Minibinder design against a ubiquitin-like domain-containing protein from Percomorphaceae

Target sequence: MDITISLLKGEPHILRVHPHDTVGSLKILIQQKLGIACETQKLVFVNGSSTTLNNDSATLESYSLRSGAKLSLLVTPVTPVAPIQVFFQNDKGVNTTYDIKPDETVSHFKSRVEAREGVAVSQQRLLHEGKEMNEGKLSNYKIRANSTIFQTLRLRGG

Starting binder: GEEDEEEEDEEEERALIAIIRELLKQVKALKKNVKGGDGDTEEELENVTLNYKALEVFVKDYESSPKVKKLFKKLQKEYKELMKLAQ

The two are predicted to dock like this:
Amino acid sequence: MDITISLLKGEPHILRVHPHDTVGSLKILIQQKLGIACETQKLVFVNGSSTTLNNDSATLESYSLRSGAKLSLLVTPVTPVAPIQVFFQNDKGVNTTYDIKPDETVSHFKSRVEAREGVAVSQQRLLHEGKEMNEGKLSNYKIRANSTIFQTLRLRGG
Amino acid sequence: GEEDEEEEDEEEERALIAIIRELLKQVKALKKNVKGGDGDTEEELENVTLNYKALEVFVKDYESSPKVKKLFKKLQKEYKELMKLAQ
């Protein structure tokens, strides 16, 4: 479906999306196409009433978005949150580093690990201070600068 | 880092004020163009309308801020005057 993104300044943008895409994936697409950081994006669906797309995990169709939907994108000037450096030790004991933002989700981080390390997200078991990280933000697991995230692999069926 | 909740609220309030000021500037400029008889204002009117309606929702989270409240009332007045002129 095609949706229109209207900004405070400039021409509207038409983006092709799928109804099962999430609000979070839409924000990533907007960042990729328009250079607008996801955390600065405030999306409002204007359709007789006005609904803020607050739930990044919700699908676009759950907000009743259809082809021709018009979204207002309000961009907040942000003080940049500097990424923090964390250490990553894979299941073979190899150490690397990642620059992360504290509000980055575990799911997004696992995707970065897949892209870099080649380990499928479904096979990743990530631990910090002995706690497995599956959902939520990295900051929810007390991830800070110079934290070490340990990777193990999920056991195969026996 | 201890409690940064107050600092975050000030940052969002400042950003919201900047957005309201920008839209207010656009509304005032568009009022001048409409009064001057410029015929090609429909796209700008649509954009202003969409952004105003979106901003109206966003402002609700800051109803306790006197600065935001005062500035948004100013924008709202100018927006309503623009809509009258464009009709």

All structures here are computed, and the effect of each sequence change is inferred from those predictions rather than measured.

Round 1. The binder changes A to P at position 18 and E to Q at 22, both in helix 1. A18 has no stable contact, while E22 lies against target L8 and K9. The pair likely leaves complex formation unaffected, and the starting design remains the current lead. Q22 keeps both contacts, suggesting that this position needs no negative charge. P18 stays clear of the target, and binder E11 loses its hydrogen bond to target T79.

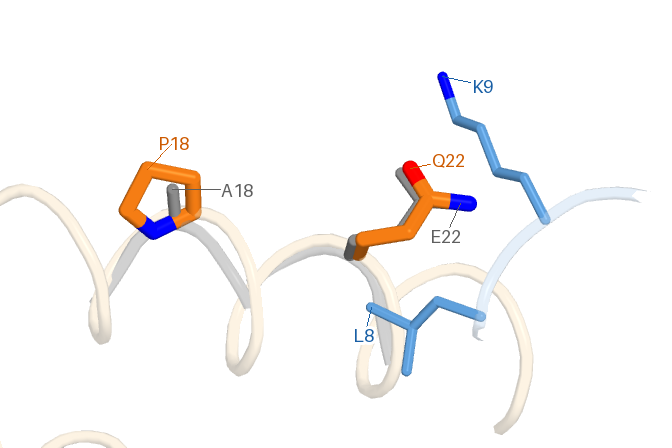
E to Q at 22 and A to P at 18 near target L8 and K9, with old side chains gray, new ones orange and target residues blue. Only one of the repeated predictions is pictured each time, with dashes for its possible hydrogen bonds; a bond that most other predictions lack is treated as absent in the text.

Round 2. Helix 2 takes E to L at position 43, E to V at 46, L to F at 50 and A to V at 54. E43 sits near a like charge, target E11, and E46 forms a salt bridge with target K70. L50 rests on target V46 and K70, and A54 on target V44. The predicted outcome is a large loss of binding, and the swaps are dropped. The binder cannot be placed reliably. Extra bulk at 50 and 54 may crowd the target's strands, and V46 cannot form the salt bridge.

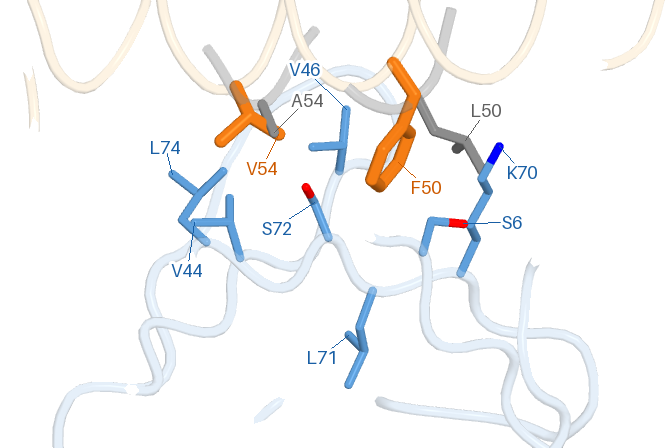
L to F at 50 and A to V at 54, with target V44, V46, K70 and L74.

Round 3. The swaps are I to M at position 19, in helix 1, and L to V at 50. I19 touches target L8 and L74, and L50 touches target V46 and K70. With both, the binder is predicted to hold the target more firmly, and this becomes the current lead. Each keeps its partners, while M19 adds target T76 and V50 adds target S72, although binder E22 slips off target L8. The shorter valine may let helix 2 sit closer, but either swap could account for the gain.

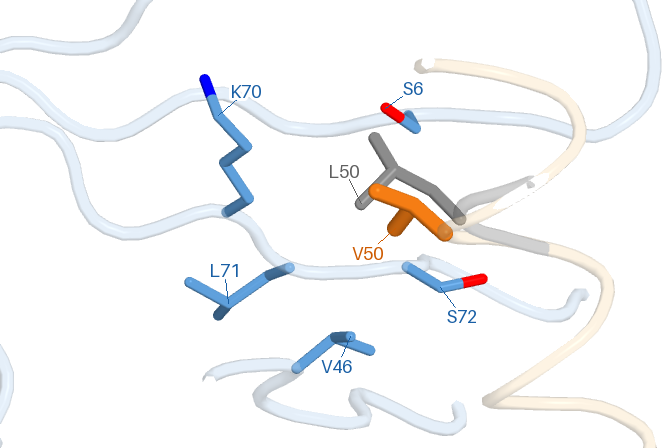
L to V at 50, with target V46, K70 and S72.

Round 4. This round tries E to K at position 11, E to D at 22, E to I at 46 and D to P at 61. E11 hydrogen-bonds to target T79, E22 touches target K9, E46 pairs with target K70, and D61 grazes target K42. The set likely makes no real difference to complex formation and is not kept. K11 and D22 only brush the target, P61 loses contact, and I46 lies against target K70 without a salt bridge. The backbone of binder K53 gains a hydrogen bond to target S50. The lost polar contacts appear dispensable, unless that bond compensates.

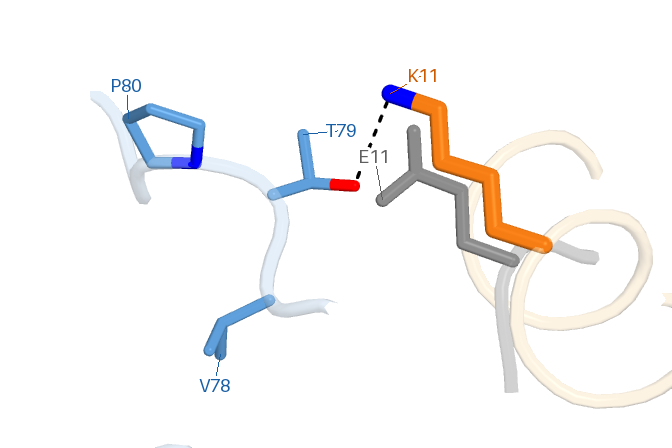
E to K at 11, with target V78, T79 and P80.

Round 5. Helix 2 changes N to Q at position 47, V to I at 50, N to S at 51 and V to R at 57. N47 hydrogen-bonds to target S6 and touches target P12, V50 sits among target V46, K70 and S72, and V57 meets target S50. N51 rests on target L8 and hydrogen-bonds to target S72 and the L7 backbone. The computed outcome is a large loss of binding, so the current lead stands. No dependable pose emerges. Serine may be too short to bridge both partners of N51, though the other swaps could contribute.

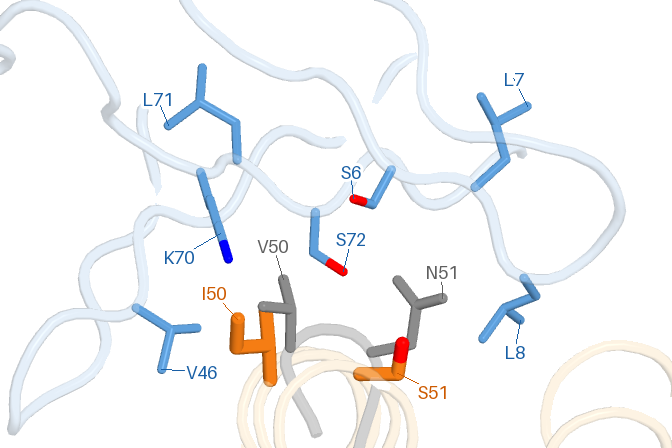
V to I at 50 and N to S at 51, with target L7, L8, V46 and S72.

Round 6. The swaps are E to Y at position 8, E to R at 11, N to V at 47 and Q to K at 76. E8, in a loop, touches target T79, to which E11 hydrogen-bonds. N47 meets target S6 and P12, and Q76 in helix 3 has no lasting contact. With these, the modelled binder holds the target more firmly, and all four enter the current lead. R11 lies against target T79, while Y8 and K76 make no stable contact. V47 gives up the hydrogen bond but stays on target P12, whose nonpolar ring may suit valine. No swap can be credited alone.

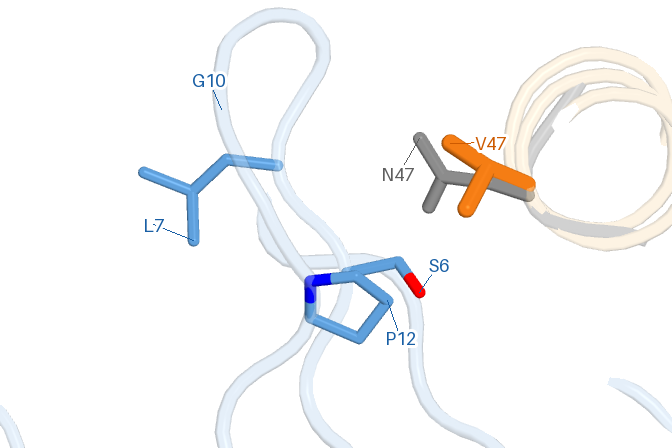
N to V at 47, with target S6, L7, G10 and P12.

Round 7. Helix 2 takes V to H at position 57 and F to L at 58. V57 touches target S50, and F58 covers target K42, L74 and T76. The pair likely disfavors complex formation and is dropped. H57 adds hydrogen bonds to target T52 and the S50 backbone. L58 trades target T76 for V44, and binder A54 loses target L74. The new bonds may not make up for losing the broad aromatic ring.

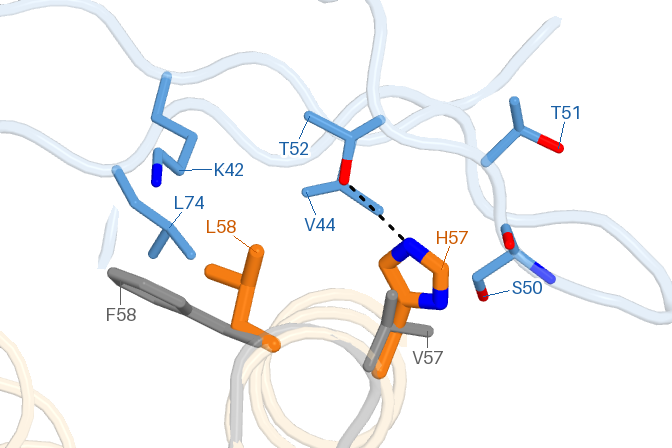
F to L at 58 and V to H at 57, with target K42, V44, S50, T52 and L74.

Round 8. The binder changes R to Q at position 11, E to N at 12, V to L at 50 and D to Q at 61. R11 rests on target T79, and V50 on target V46, K70 and S72. E12 and D61 graze target T76 and K42, respectively. The predicted outcome is a loss of binding, and the current lead stays. Q11 and Q61 lose contact, and N12 skims target V78. L50 keeps the same partners, but binder M19 loses target V75 and T76. As in round 3, valine at 50 appears the better fit, though neither round isolates it.

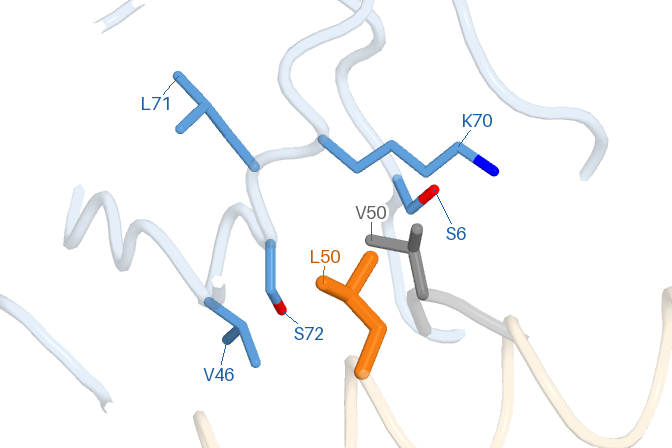
V to L at 50, with target V46, K70 and S72.

Round 9. The swaps are R to A at position 14, M to D at 19, Q to N at 26 and Y to F at 52. R14 and Y52 have no stable contact. M19 spans target L8, L74, V75 and T76, and Q26 hydrogen-bonds to the backbone of target L8. With these, the binder is expected to hold the target about as firmly, and none is adopted. A14 and F52 stay out of contact, N26 keeps the hydrogen bond, and D19 touches only target L8. Binder F58 shifts from target T76 to V44, and binder A54 loses target L74. Methionine's wide reach seems unnecessary.

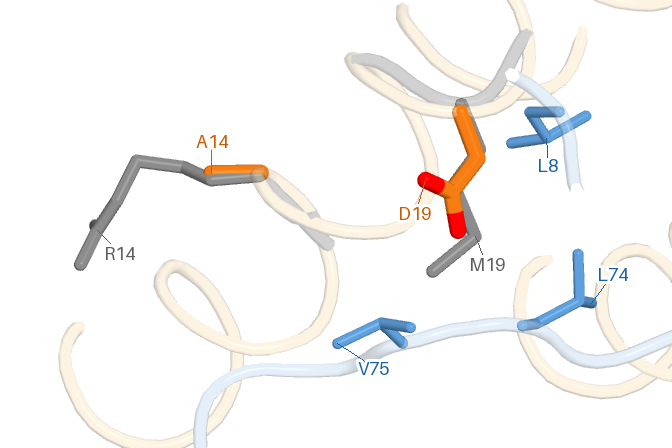
M to D at 19 and R to A at 14, with target L8, L74 and V75.

Round 10. This round tries L to I at position 23, K to A at 53, L to Q at 55 and V to Y at 57. In that order, the old residues touch target L8, V46, L74 and S50. The set likely disfavors complex formation strongly and is discarded. The prediction settles on no reliable pose. Glutamine puts a polar group where leucine met target L74, and alanine removes the long chain lying on target V46, so either may weaken the hydrophobic contact.

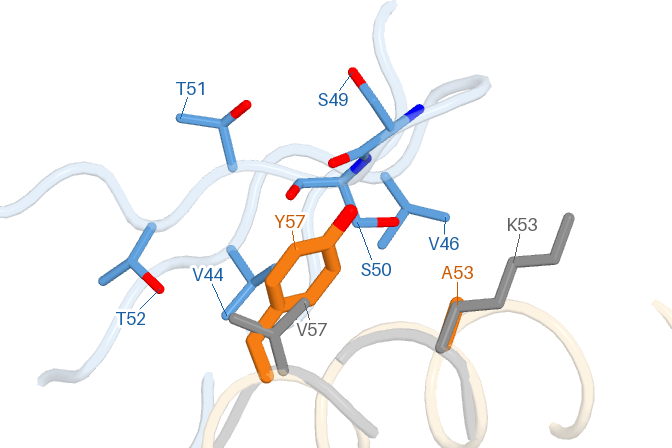
V to Y at 57 and K to A at 53, overlaid on the earlier pose, with target V44, V46, S50 and T52.

Round 11. Helix 1 changes E to K at position 12 and M to V at 19. E12 grazes target T76, and M19 covers target L8 and L74 through T76. The computed outcome is a large loss of binding, and the current lead holds. K12 brushes target V78, D103 and K137, and V19 only skims target L8, L74 and V75. Binder V50 loses target K70, and binder A54 and L55 lose target L74. Smaller size at 19 is not explanation enough, given aspartate in round 9. The charge reversal or valine's branched shape may unseat the helices.

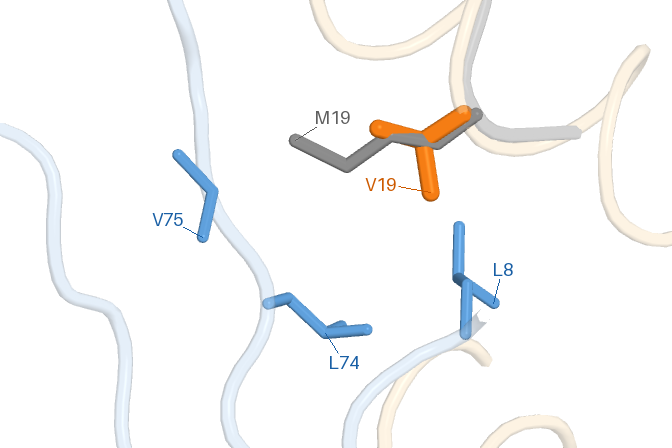
M to V at 19, with target L8, L74 and V75.

Round 12. The swaps are E to A at position 7, a loop residue with no lasting contact, and E to Q at 22, which touches target K9. With both, the binder is predicted to hold the target about as firmly, and neither is kept. A7 stays free and Q22 still meets target K9. As in round 1, the length of side chain 22 seems to serve without the charge.

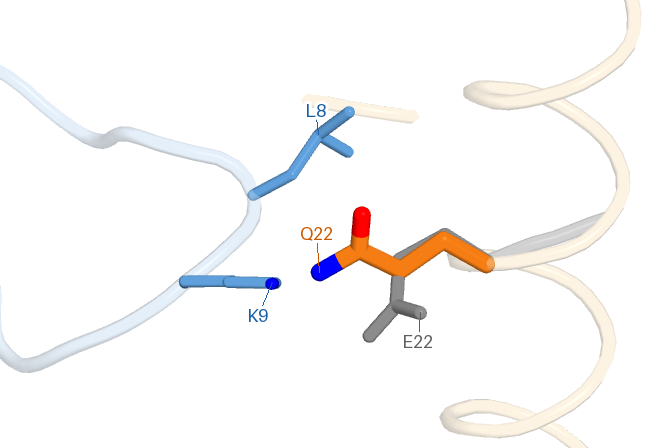
E to Q at 22, with target L8 and K9.

Round 13. The binder takes L to V at position 23, V to Q at 50, L to I at 55 and V to A at 57. L23 touches target L8, V50 target V46, K70 and S72, L55 target L74, and V57 target S50. The set likely disfavors complex formation and is dropped. V23 and I55 keep their partners, while A57 makes only glancing contacts. Q50 hydrogen-bonds to target S72 and keeps V46 but leaves K70. Binder N51 moves its backbone bond from target L7 to L8, and binder D61 gains a bond to target T52. A longer, polar residue at 50 may be displacing helix 2.

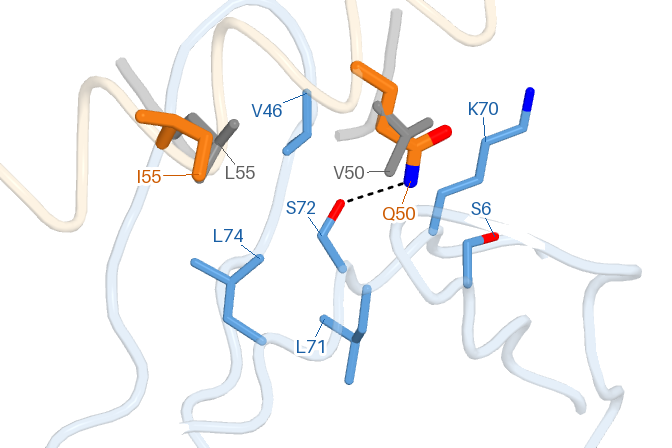
V to Q at 50 and L to I at 55, with target V46, K70, S72 and L74.

Round 14. The swaps are L to M at position 23, E to L at 46, V to K at 47 and F to M at 58. L23 meets target L8, E46 pairs with target K70, V47 rests on target P12, and F58 covers target K42, L74 and T76. The predicted outcome is a loss of binding, leaving the current lead in place. M23 keeps its contact, L46 hardly reaches target K70, and K47 instead hydrogen-bonds to the backbone of target L8 and G10. M58 retains only target L74. As in round 7, losing the ring is a plausible cause.

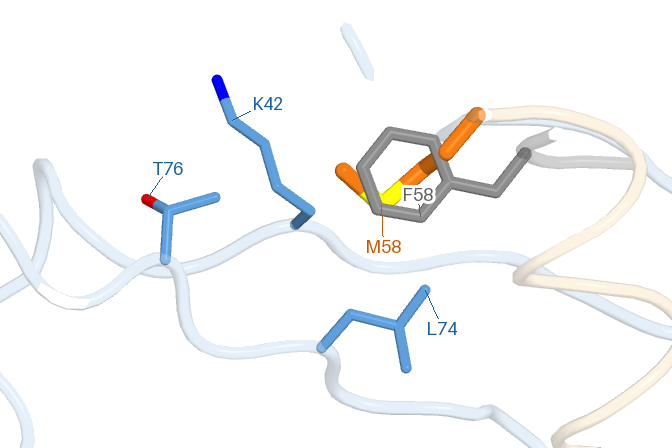
F to M at 58, with target K42, L74 and T76.

Round 15. This round tries A to R at position 15, M to E at 19, L to A at 55 and F to W at 58. A15 touches target P77, and the other three converge on target L74. With these, the modelled binder holds the target far less firmly, and all are rejected. No trustworthy pose remains. Alanine may leave a gap over target L74, while arginine and tryptophan may be too large for their sites.

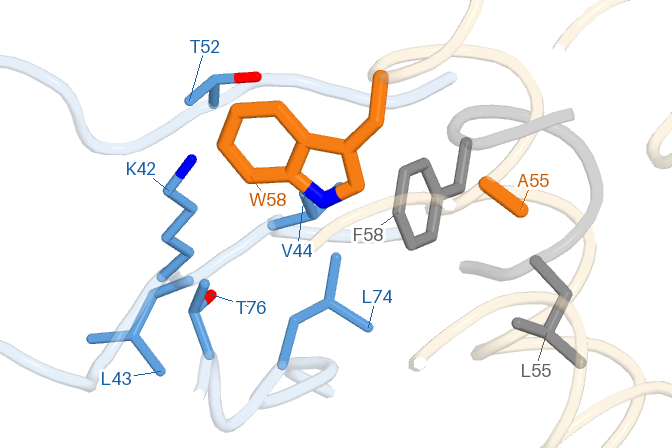
F to W at 58 and L to A at 55, with target K42, V44, L74 and T76.

Round 16. Helix 2 changes V to R at position 50, K to R at 53, A to N at 54 and V to Q at 57. V50 and K53 share target V46, with V50 also on target K70 and S72. A54 meets target V44 and L74, and V57 target S50. The set likely disfavors complex formation strongly and is not kept. The binder's placement becomes uncertain. Larger polar groups probably fit poorly on these valines, and R50 would bring a positive charge near target K70.

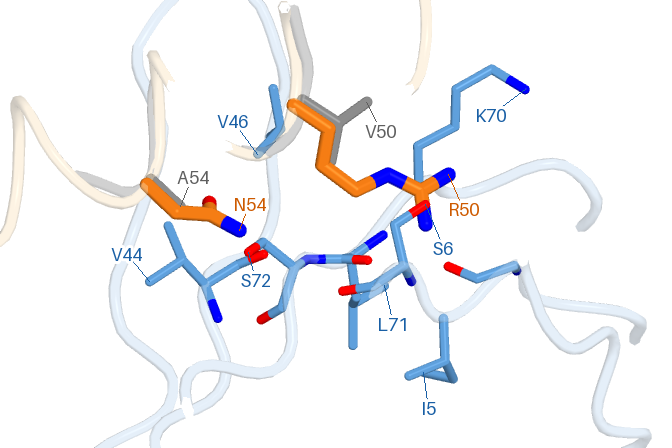
V to R at 50 and A to N at 54, overlaid on the earlier pose, with target V44, V46, K70 and S72.

Round 17. The swaps are M to D at position 19, Q to N at 26, L to I at 55 and Y to F at 62. M19 spans target L8 and L74 through T76, Q26 bonds to the backbone of target L8, L55 touches target L74, and Y62 has no stable contact. The predicted outcome is a gain in binding, and this becomes the current lead. D19 keeps only target L8, N26 and I55 keep their partners, and F62 stays free. Binder A15 gains target T76, binder E22 regains target L8, and binder F58 moves from target T76 to V44, while binder V57 leaves target S50. Round 9 shares the first two swaps without a gain, which points tentatively to I55 or F62, but the contacts do not settle why.

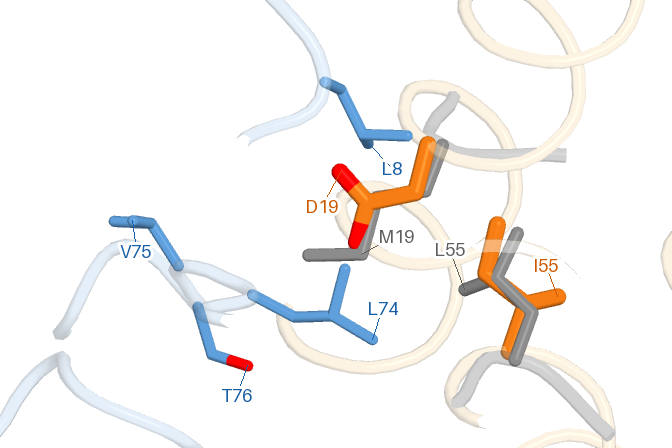
M to D at 19 and L to I at 55, with target L8, L74, V75 and T76.

The best design overall carries the swaps of rounds 3, 6 and 17. Its modelled interface is confident, and it is predicted to bind far better than the start.

Final binder: GEEDEEEYDEREERALIADIRELLKNVKALKKNVKGGDGDTEEELEVVTVNYKAIEVFVKDFESSPKVKKLFKKLKKEYKELMKLAQ

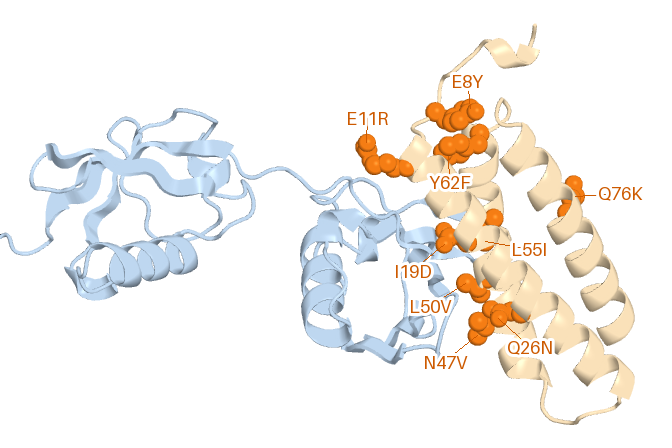
The final complex, with the target pale blue, the binder pale orange and side chains that differ from the start as orange spheres.

The predictions favor a binder that lays helix 2 across target V44, V46, S72 and L74 while helix 1 wraps target L8. On the binder, they favor valine at 50, alanine at 54, isoleucine or leucine at 55 and phenylalanine at 58, with valine at 47 against target P12 and leucine at 23 against target L8. The polar contacts to preserve are binder N51 with target S72 and the L7 backbone, and an amide at binder position 26 with the backbone of target L8.

Binder positions 11, 22 and 46 look more forgiving, and 19 accommodates methionine or aspartate. The predictions argue against larger or polar residues at 50 and 54, small or polar ones at 55, replacing F58 or N51, and pairing lysine at 12 with valine at 19. Extra hydrogen bonds do not rescue variants that lose close nonpolar contact. Because every round combines swaps, each single-position preference remains an inference.